Designing a minibinder against a putative bacterial MoxR protein

We start with a 78-residue minibinder that rests a helix and a strand against its target, a putative bacterial MoxR protein.

The target sequence: MGRKLDACLSAINEVILGKEAQVRLAMTCLVGGGHLLIEDLPGMGKTTLSHALAKILGLSYQRIQFTSDLLPGDILGTSVFDRDSGQFTFHPGPIFAELVLADEINRATPKSQSALLEAMEEGQVSIEGATRLLPDPFFVIATQNPPLRCPSRSSTAS

The starting binder: RPLTIDEADAKVEAFFEVARERLGDPESPAPLRILVKLRYDPEEDRYDVELNARNSKTGKELSWRSGEDEFELRERRR

Modelled complex:
Amino acid sequence: MGRKLDACLSAINEVILGKEAQVRLAMTCLVGGGHLLIEDLPGMGKTTLSHALAKILGLSYQRIQFTSDLLPGDILGTSVFDRDSGQFTFHPGPIFAELVLADEINRATPKSQSALLEAMEEGQVSIEGATRLLPDPFFVIATQNPPLRCPSRSSTAS
Amino acid sequence: RPLTIDEADAKVEAFFEVARERLGDPESPAPLRILVKLRYDPEEDRYDVELNARNSKTGKELSWRSGEDEFELRERRR
């Protein structure tokens, strides 16, 4: 238990140098069953951290880059009619992973942001009247960049 | 009031311990919904921290944000 956790931390810290506190913080959230929302984390720490966590812990991993074009179905999955079976077939979205990096969530529409947050709160997805459980464990690292500023229009260089 | 990364980690650890103690229900081990929100200040290399935990079955909540002295426990709007 504690010995295995220490071994995992040591392995991650061999891949990610100089970030021991950030690694420990993320592990604390994962073990505690929490989700981590970061408005800003400098450098390449979040992507590298997410990859290292997934690899060392043996977790399935997905990265979702949030953009203005991203729809709720692109996150959660869609049901598609299958002519061969005469039934709808569910195609799981990237949220169906044990570790999800949700990058720059503030760049997507409110509907897509809400889709992620609701899945995090419920631990499940409801589509077309069917409820599907997310994996266990389910850990999200979400990032929000600060709102873009247009220096030529909203602020001065004073 | 903003925290270094080491201070933030320590606070998160303490928060999770208190949340498990104060919000846990031995008769109903429902999962706690815990959200750790960080906002980084690159000029000071420090973090504004917001912590929220809720037991969805009992409605009890624990919260804290940087600048506060104590974790705040709320029991169904009391």

The binder's first helix lies across the target helix running from A21 to G32. Its first strand pairs, backbone to backbone, with the target strand at H35, L37 and E39. All structures and binding outcomes here come from evaluating computer models, not from measurement.

Edits always name binder residues, and each candidate is built on and compared with the current lead, initially this starting design.

1. We begin with I5->Q + L32->E. I5 rests against the target's A21 and Q22, while L32 only grazes target G33. The variant is predicted to bind far worse. It has no reliable pose, so we cannot read its contacts. Making a packed hydrophobic side chain polar may be costly, but either edit could be responsible.

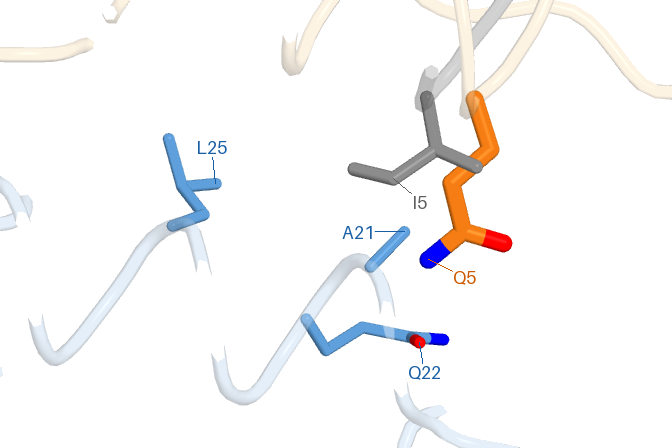
I5->Q near target A21, Q22 and L25, with the old side chain gray, the new one orange and target residues blue. These views use one predicted model apiece and draw its polar contacts as dashes; the text counts only contacts that most of the models share.

2. Next is R39->Q, where the arginine lies against the target's E39. All told, predicted binding is about the same. Glutamine keeps that contact, although the salt bridge from binder D6 to target R24 disappears. A positive charge seems dispensable here for now, and we keep the current lead.

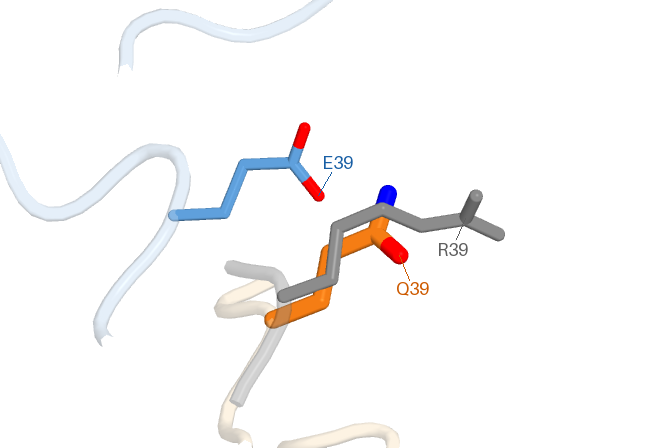
R39->Q beside target E39.

3. F16 covers the target's T28, C29 and G32. Once F16->L is introduced, the modelled interaction stays much as it was. Leucine only brushes T28 and G32, and elsewhere binder R33 trades a backbone hydrogen bond for a salt bridge with target E121. The full ring apparently is not essential, but the edit is not kept.

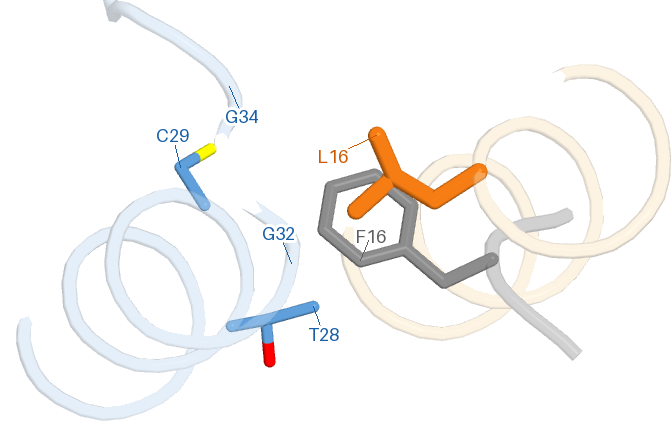
F16->L with target T28, C29, G32 and G34.

4. Now take K37->R + P42->R. K37 leans on the target's L37, and the binder's P42, in a loop, has no steady partner. Swapped into the current lead, the pair boosts predicted binding. R37 still leans on L37, while R42 forms a salt bridge with target D40. That charge pairing could explain the gain, though neither edit is tested alone. Both are carried forward.

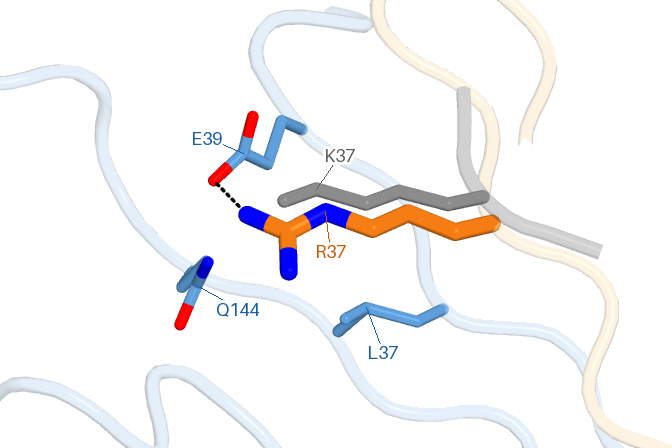
K37->R with target L37, E39 and Q144.

5. The binder is changed by G24->Q + R39->K. G24 makes no steady target contact, and R39 now both touches and forms a salt bridge with target E39. What follows is stronger predicted binding. Q24 finds no partner, and K39 keeps the packing without the bridge, so the contacts do not explain the improvement. This becomes the current lead.

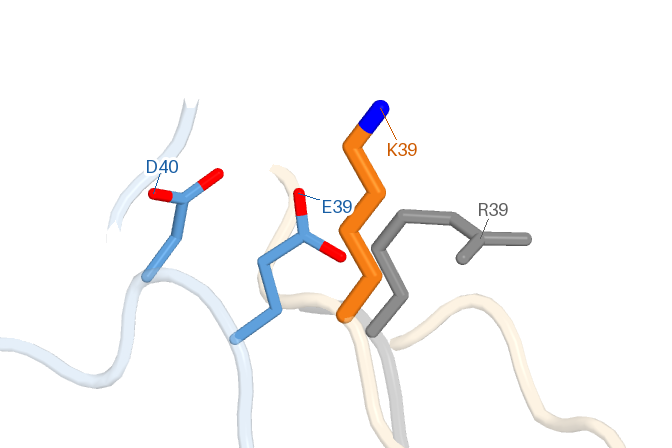
R39->K beside target E39 and D40.

6. Consider R54->N + S56->R, in the binder's second strand and the following loop, where neither residue steadily touches the target. The pair leaves computed affinity about unchanged. N54 skims target E121, and R56 makes a salt bridge with target E122. An exposed bridge may gain little over contact with water, and we keep neither edit.

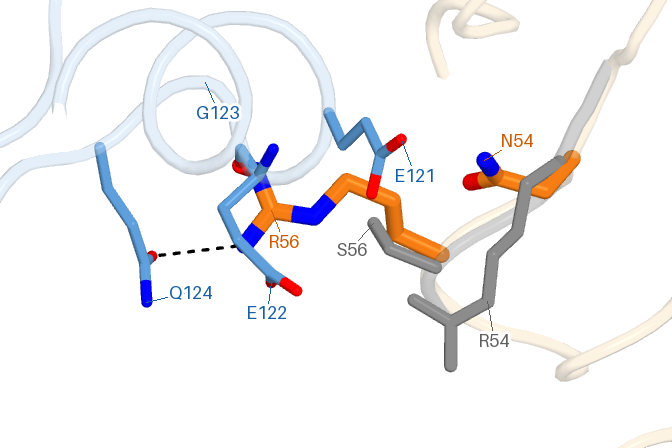
S56->R + R54->N near target E121, E122, G123 and Q124, with the old binder laid onto the new pose.

7. In Y47->K + R54->Y, the binder's Y47 starts out against target L41, and R54 has no regular partner. This candidate is expected to bind worse. K47 still reaches L41 and Y54 grazes target E121, but binder R33 loses its hydrogen bonds to the target backbone. A ring may suit the leucine better than a charged chain does, though the two edits cannot be separated.

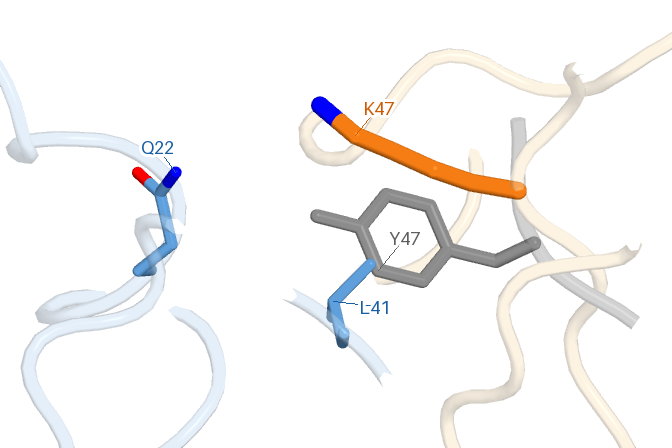
Y47->K with target Q22 and L41.

8. We turn to D9->K + L38->A. D9 touches the target's R24 and L25 and hydrogen-bonds to its T28. L38 nestles against target L25 and L36 while its backbone pairs with the target strand. Overall, the variant binds far more weakly in the prediction. K9 puts a positive charge beside R24, and A38 keeps the backbone bonds but loses the side-chain packing. Repulsion and a hydrophobic gap probably both contribute.

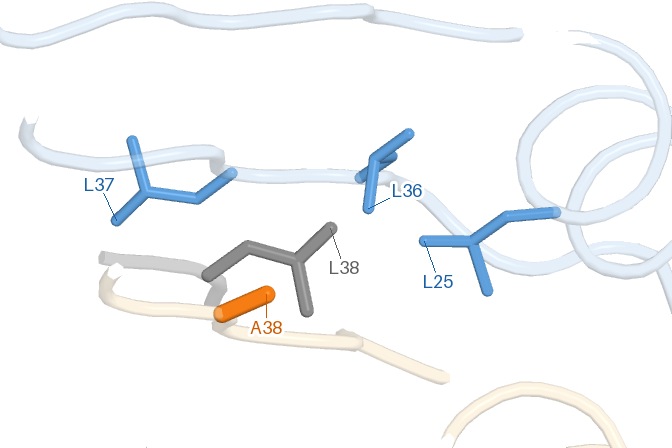
L38->A with target L25, L36 and L37.

9. V36 sits midway along the binder's pairing strand, against target C29 and L36, with backbone bonds to target H35 and L37. Once V36->W is introduced, the predicted interaction weakens sharply. No dependable pose emerges. The likely reason is space: tryptophan is much larger than valine and could force the paired strands apart.

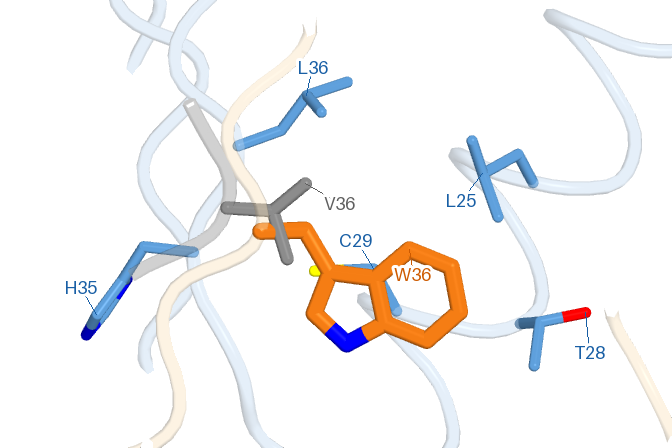
V36->W among target L25, T28, C29, H35 and L36.

10. Here is F16->I, with the phenylalanine currently touching target C29 and G32. Placed in the current lead, the edit makes no appreciable difference to predicted binding. Isoleucine retains G32 and lets go of C29. As with leucine, a smaller hydrophobic side chain seems adequate, and F16 stays.

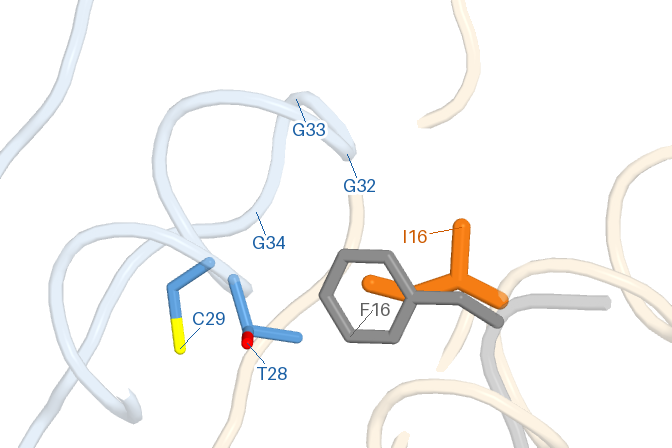
F16->I with target T28, C29, G32, G33 and G34.

11. The next edits are E13->D + K39->M. E13 brushes the target's T28, and K39 lies along the target's E39. The computed result is impaired binding. Both replacements keep those contacts, so the cause is unclear. Methionine may be a poor neighbour for an acid, but lost charge alone is a doubtful explanation, since neutral glutamine was tolerated earlier.

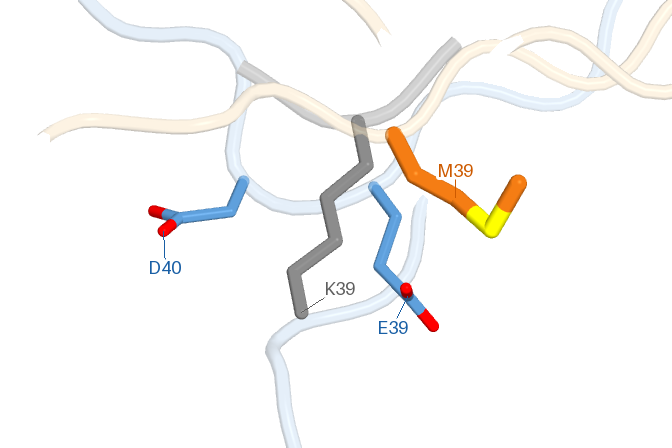
K39->M beside target E39 and D40.

12. A8->Y alters a position in the binder's first helix that has no steady target contact. The edit compromises predicted affinity. Tyrosine finds no partner either, but nearby, binder I5 loses target Q22 and binder D9 loses target L25. The extra bulk may shift how the helix sits.

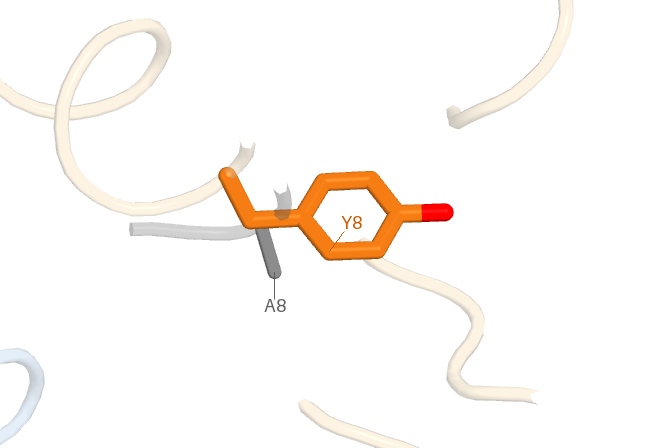
A8->Y, with no target residue close enough to be drawn.

13. With F16->Y + Y47->R, we replace the ring on target C29 and G32 and the ring on target L41. This variant is predicted to bind worse. Y16 keeps only G32, R47 still touches L41, and binder Y40 loses target P42. New salt bridges to target D40 and E122 evidently do not compensate. Either the added hydroxyl or the charge beside a leucine could be the cost.

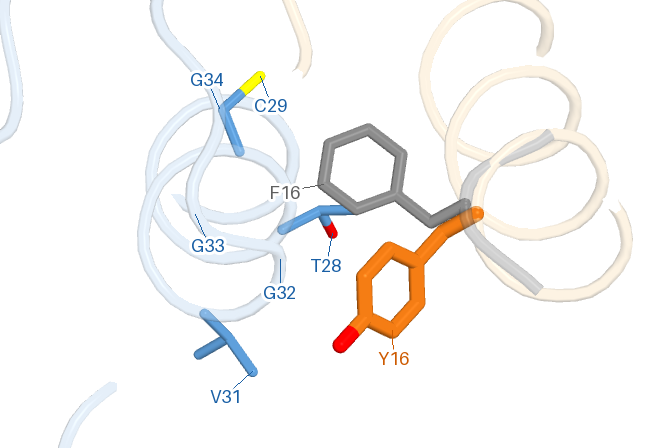
F16->Y with target T28, C29, V31, G32, G33 and G34.

14. Now D9->M alone replaces the aspartate that touches target R24 and L25 and hydrogen-bonds to target T28. On balance, modelled binding is weaker. Methionine lies against all these residues but loses the hydrogen bond, while binder E13 picks up a salt bridge with R24. Packing apparently cannot replace an acid placed between an arginine and a threonine hydroxyl.

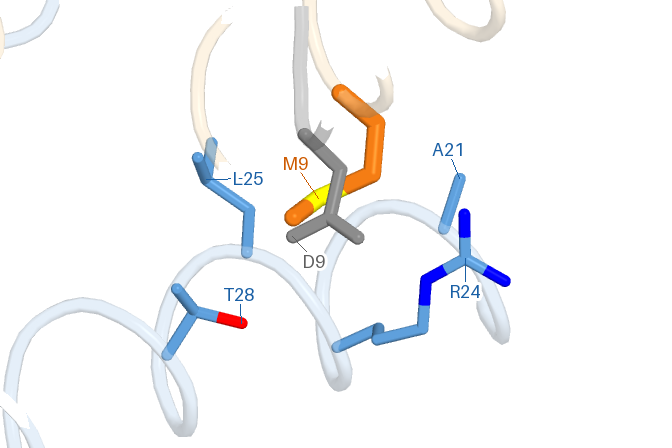
D9->M with target A21, R24, L25 and T28.

15. For F16->W + R20->E, recall that F16 contacts target C29 and G32, while R20 just reaches that same glycine. Once the pair is introduced, the computed interaction becomes much weaker. W16 holds only G32, and E20 has no steady contact. Tryptophan may be too bulky, and an acid may be unwelcome by the backbone carbonyls at the end of the target helix. We cannot apportion the loss.

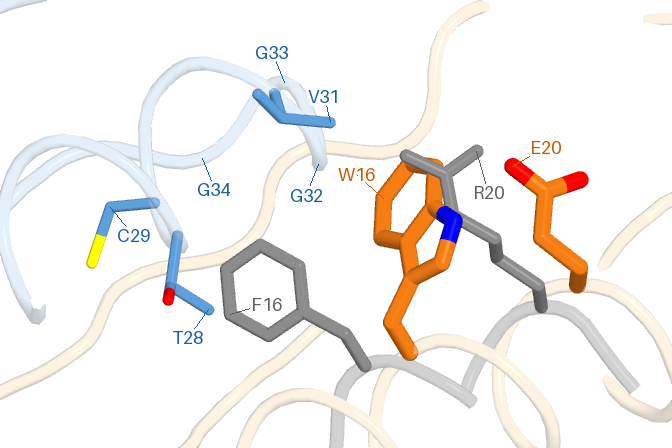
F16->W + R20->E near target T28, C29, V31, G32, G33 and G34.

16. R33->F sits at the start of the binder's pairing strand, where the arginine lies against target E121 and E122 and hydrogen-bonds to their backbone. Swapped into the current lead, it improves predicted binding. Phenylalanine gives up those bonds and settles against target H35, M120 and E121. Covering a histidine ring and a methionine is plausibly worth more than exposed polar contacts. We carry F33 forward.

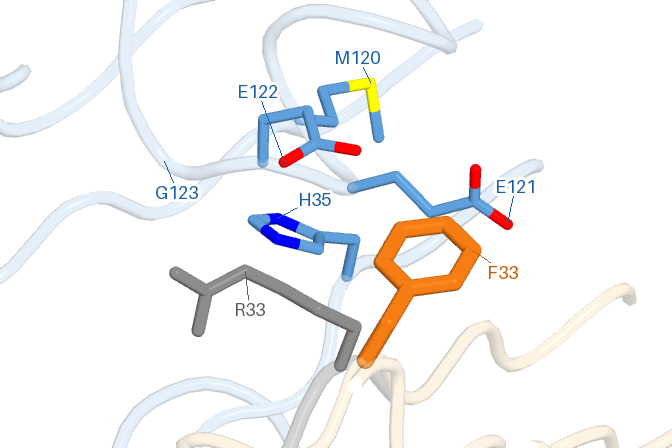
R33->F with target H35, M120, E121, E122 and G123.

17. The binder is changed by R1->D + P31->A, at loop positions with no steady hold on the target. What follows is no net effect on predicted binding. Neither replacement gains a contact, which fits positions outside the interface, and the current lead stands.

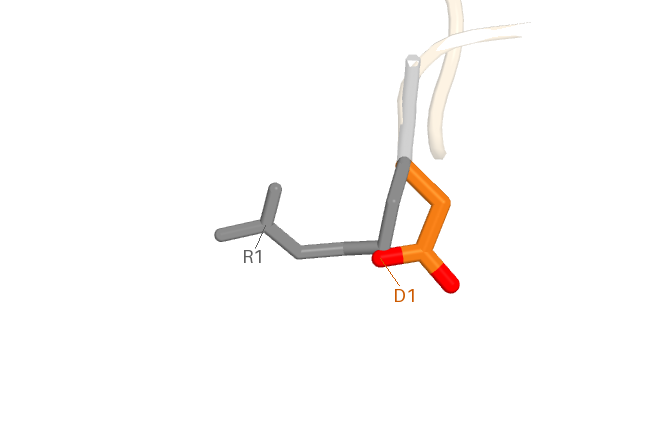
R1->D, with no target residue near enough to be drawn.

18. Take R37->E + L38->F. R37 rests on target L37, and L38 on target L25 and L36. The pair lowers expected affinity. E37 keeps its contact and F38 keeps the backbone pairing, but the ring loses L36, and binder D9 slips off L25. Phenylalanine may fit this space poorly, or the new acid may be repelled by nearby target E39.

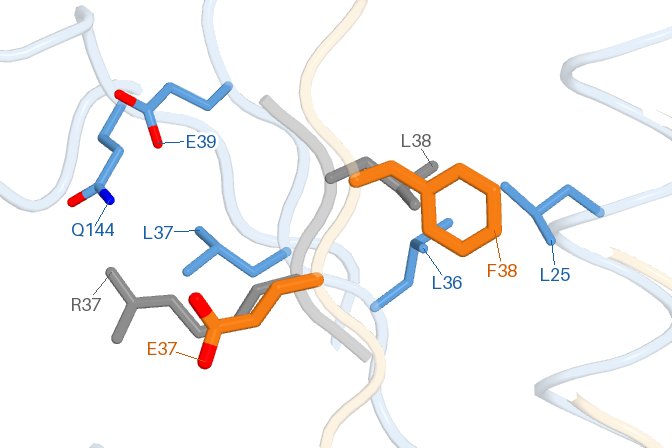
L38->F + R37->E with target L25, L36, L37, E39 and Q144.

19. In I5->V + L35->A, the isoleucine currently touches target A21 and L25, and the leucine lies on target H35. The variant is predicted to bind worse. V5 preserves its contacts, whereas A35 hardly reaches the histidine. That points toward lost packing at binder position 35, though both side chains shrink and neither edit is isolated.

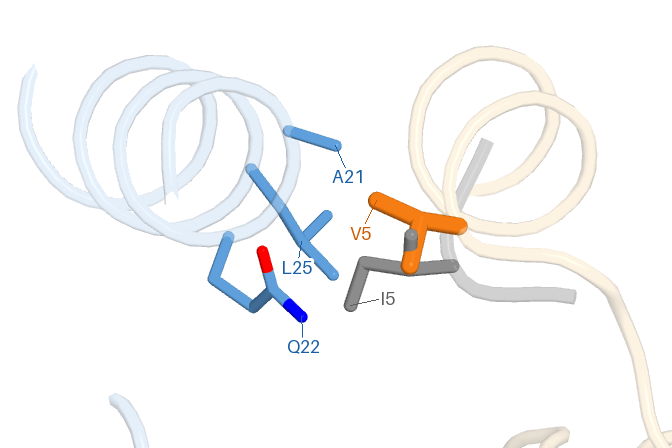
I5->V with target A21, Q22 and L25.

The best design overall is candidate 16, which carries G24->Q + R33->F + K37->R + R39->K + P42->R. It is predicted to bind far better than the starting design, and its interface is modelled with confidence.

Its sequence: RPLTIDEADAKVEAFFEVARERLQDPESPAPLFILVRLKYDREEDRYDVELNARNSKTGKELSWRSGEDEFELRERRR

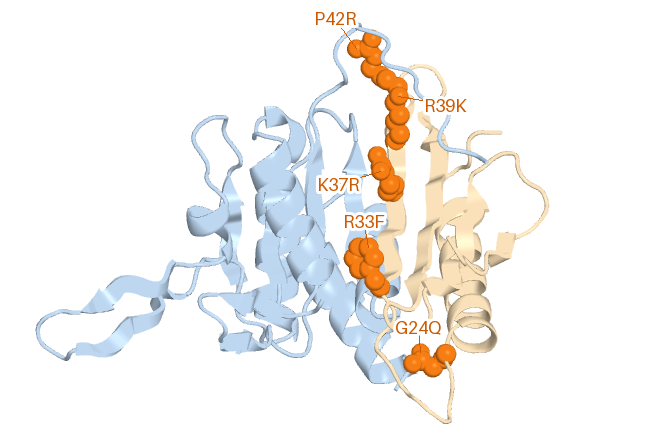
The whole final complex, with the target pale blue, the binder pale orange and the side chains that differ from the start as orange spheres.

So what does this target want? The predictions favor a binder strand paired with the target's H35, L37 and E39, with snug hydrophobic side chains along it. That means compact V36 against target C29 and L36, L38 against target L25 and L36, and probably L35 on target H35. The clearest single gain is F33, an aromatic ring on target H35 and M120. At the other end, binder Y40 covers target D40, L41 and P42, though it is never varied.

Along the binder's helix, the predictions favor hydrophobic I5 and V12 against target L25, and acidic D9 meeting target R24 and T28, with D6 also bridging to R24. Position 16 accepts phenylalanine, leucine or isoleucine. Basic residues at binder positions 37, 39 and 42 suit the acidic stretch around target E39 and D40, but each arrives in a pair of edits, and the R42 salt bridge does not persist in the final model.

The models argue against bulk at binder positions 8 and 36 and against losing the acid at 9. On the weaker evidence of paired edits, they also disfavor a polar residue at 5, a larger ring at 16, alanine at 35 or 38, and a positive charge at 47. An added salt bridge does not by itself promise better predicted binding.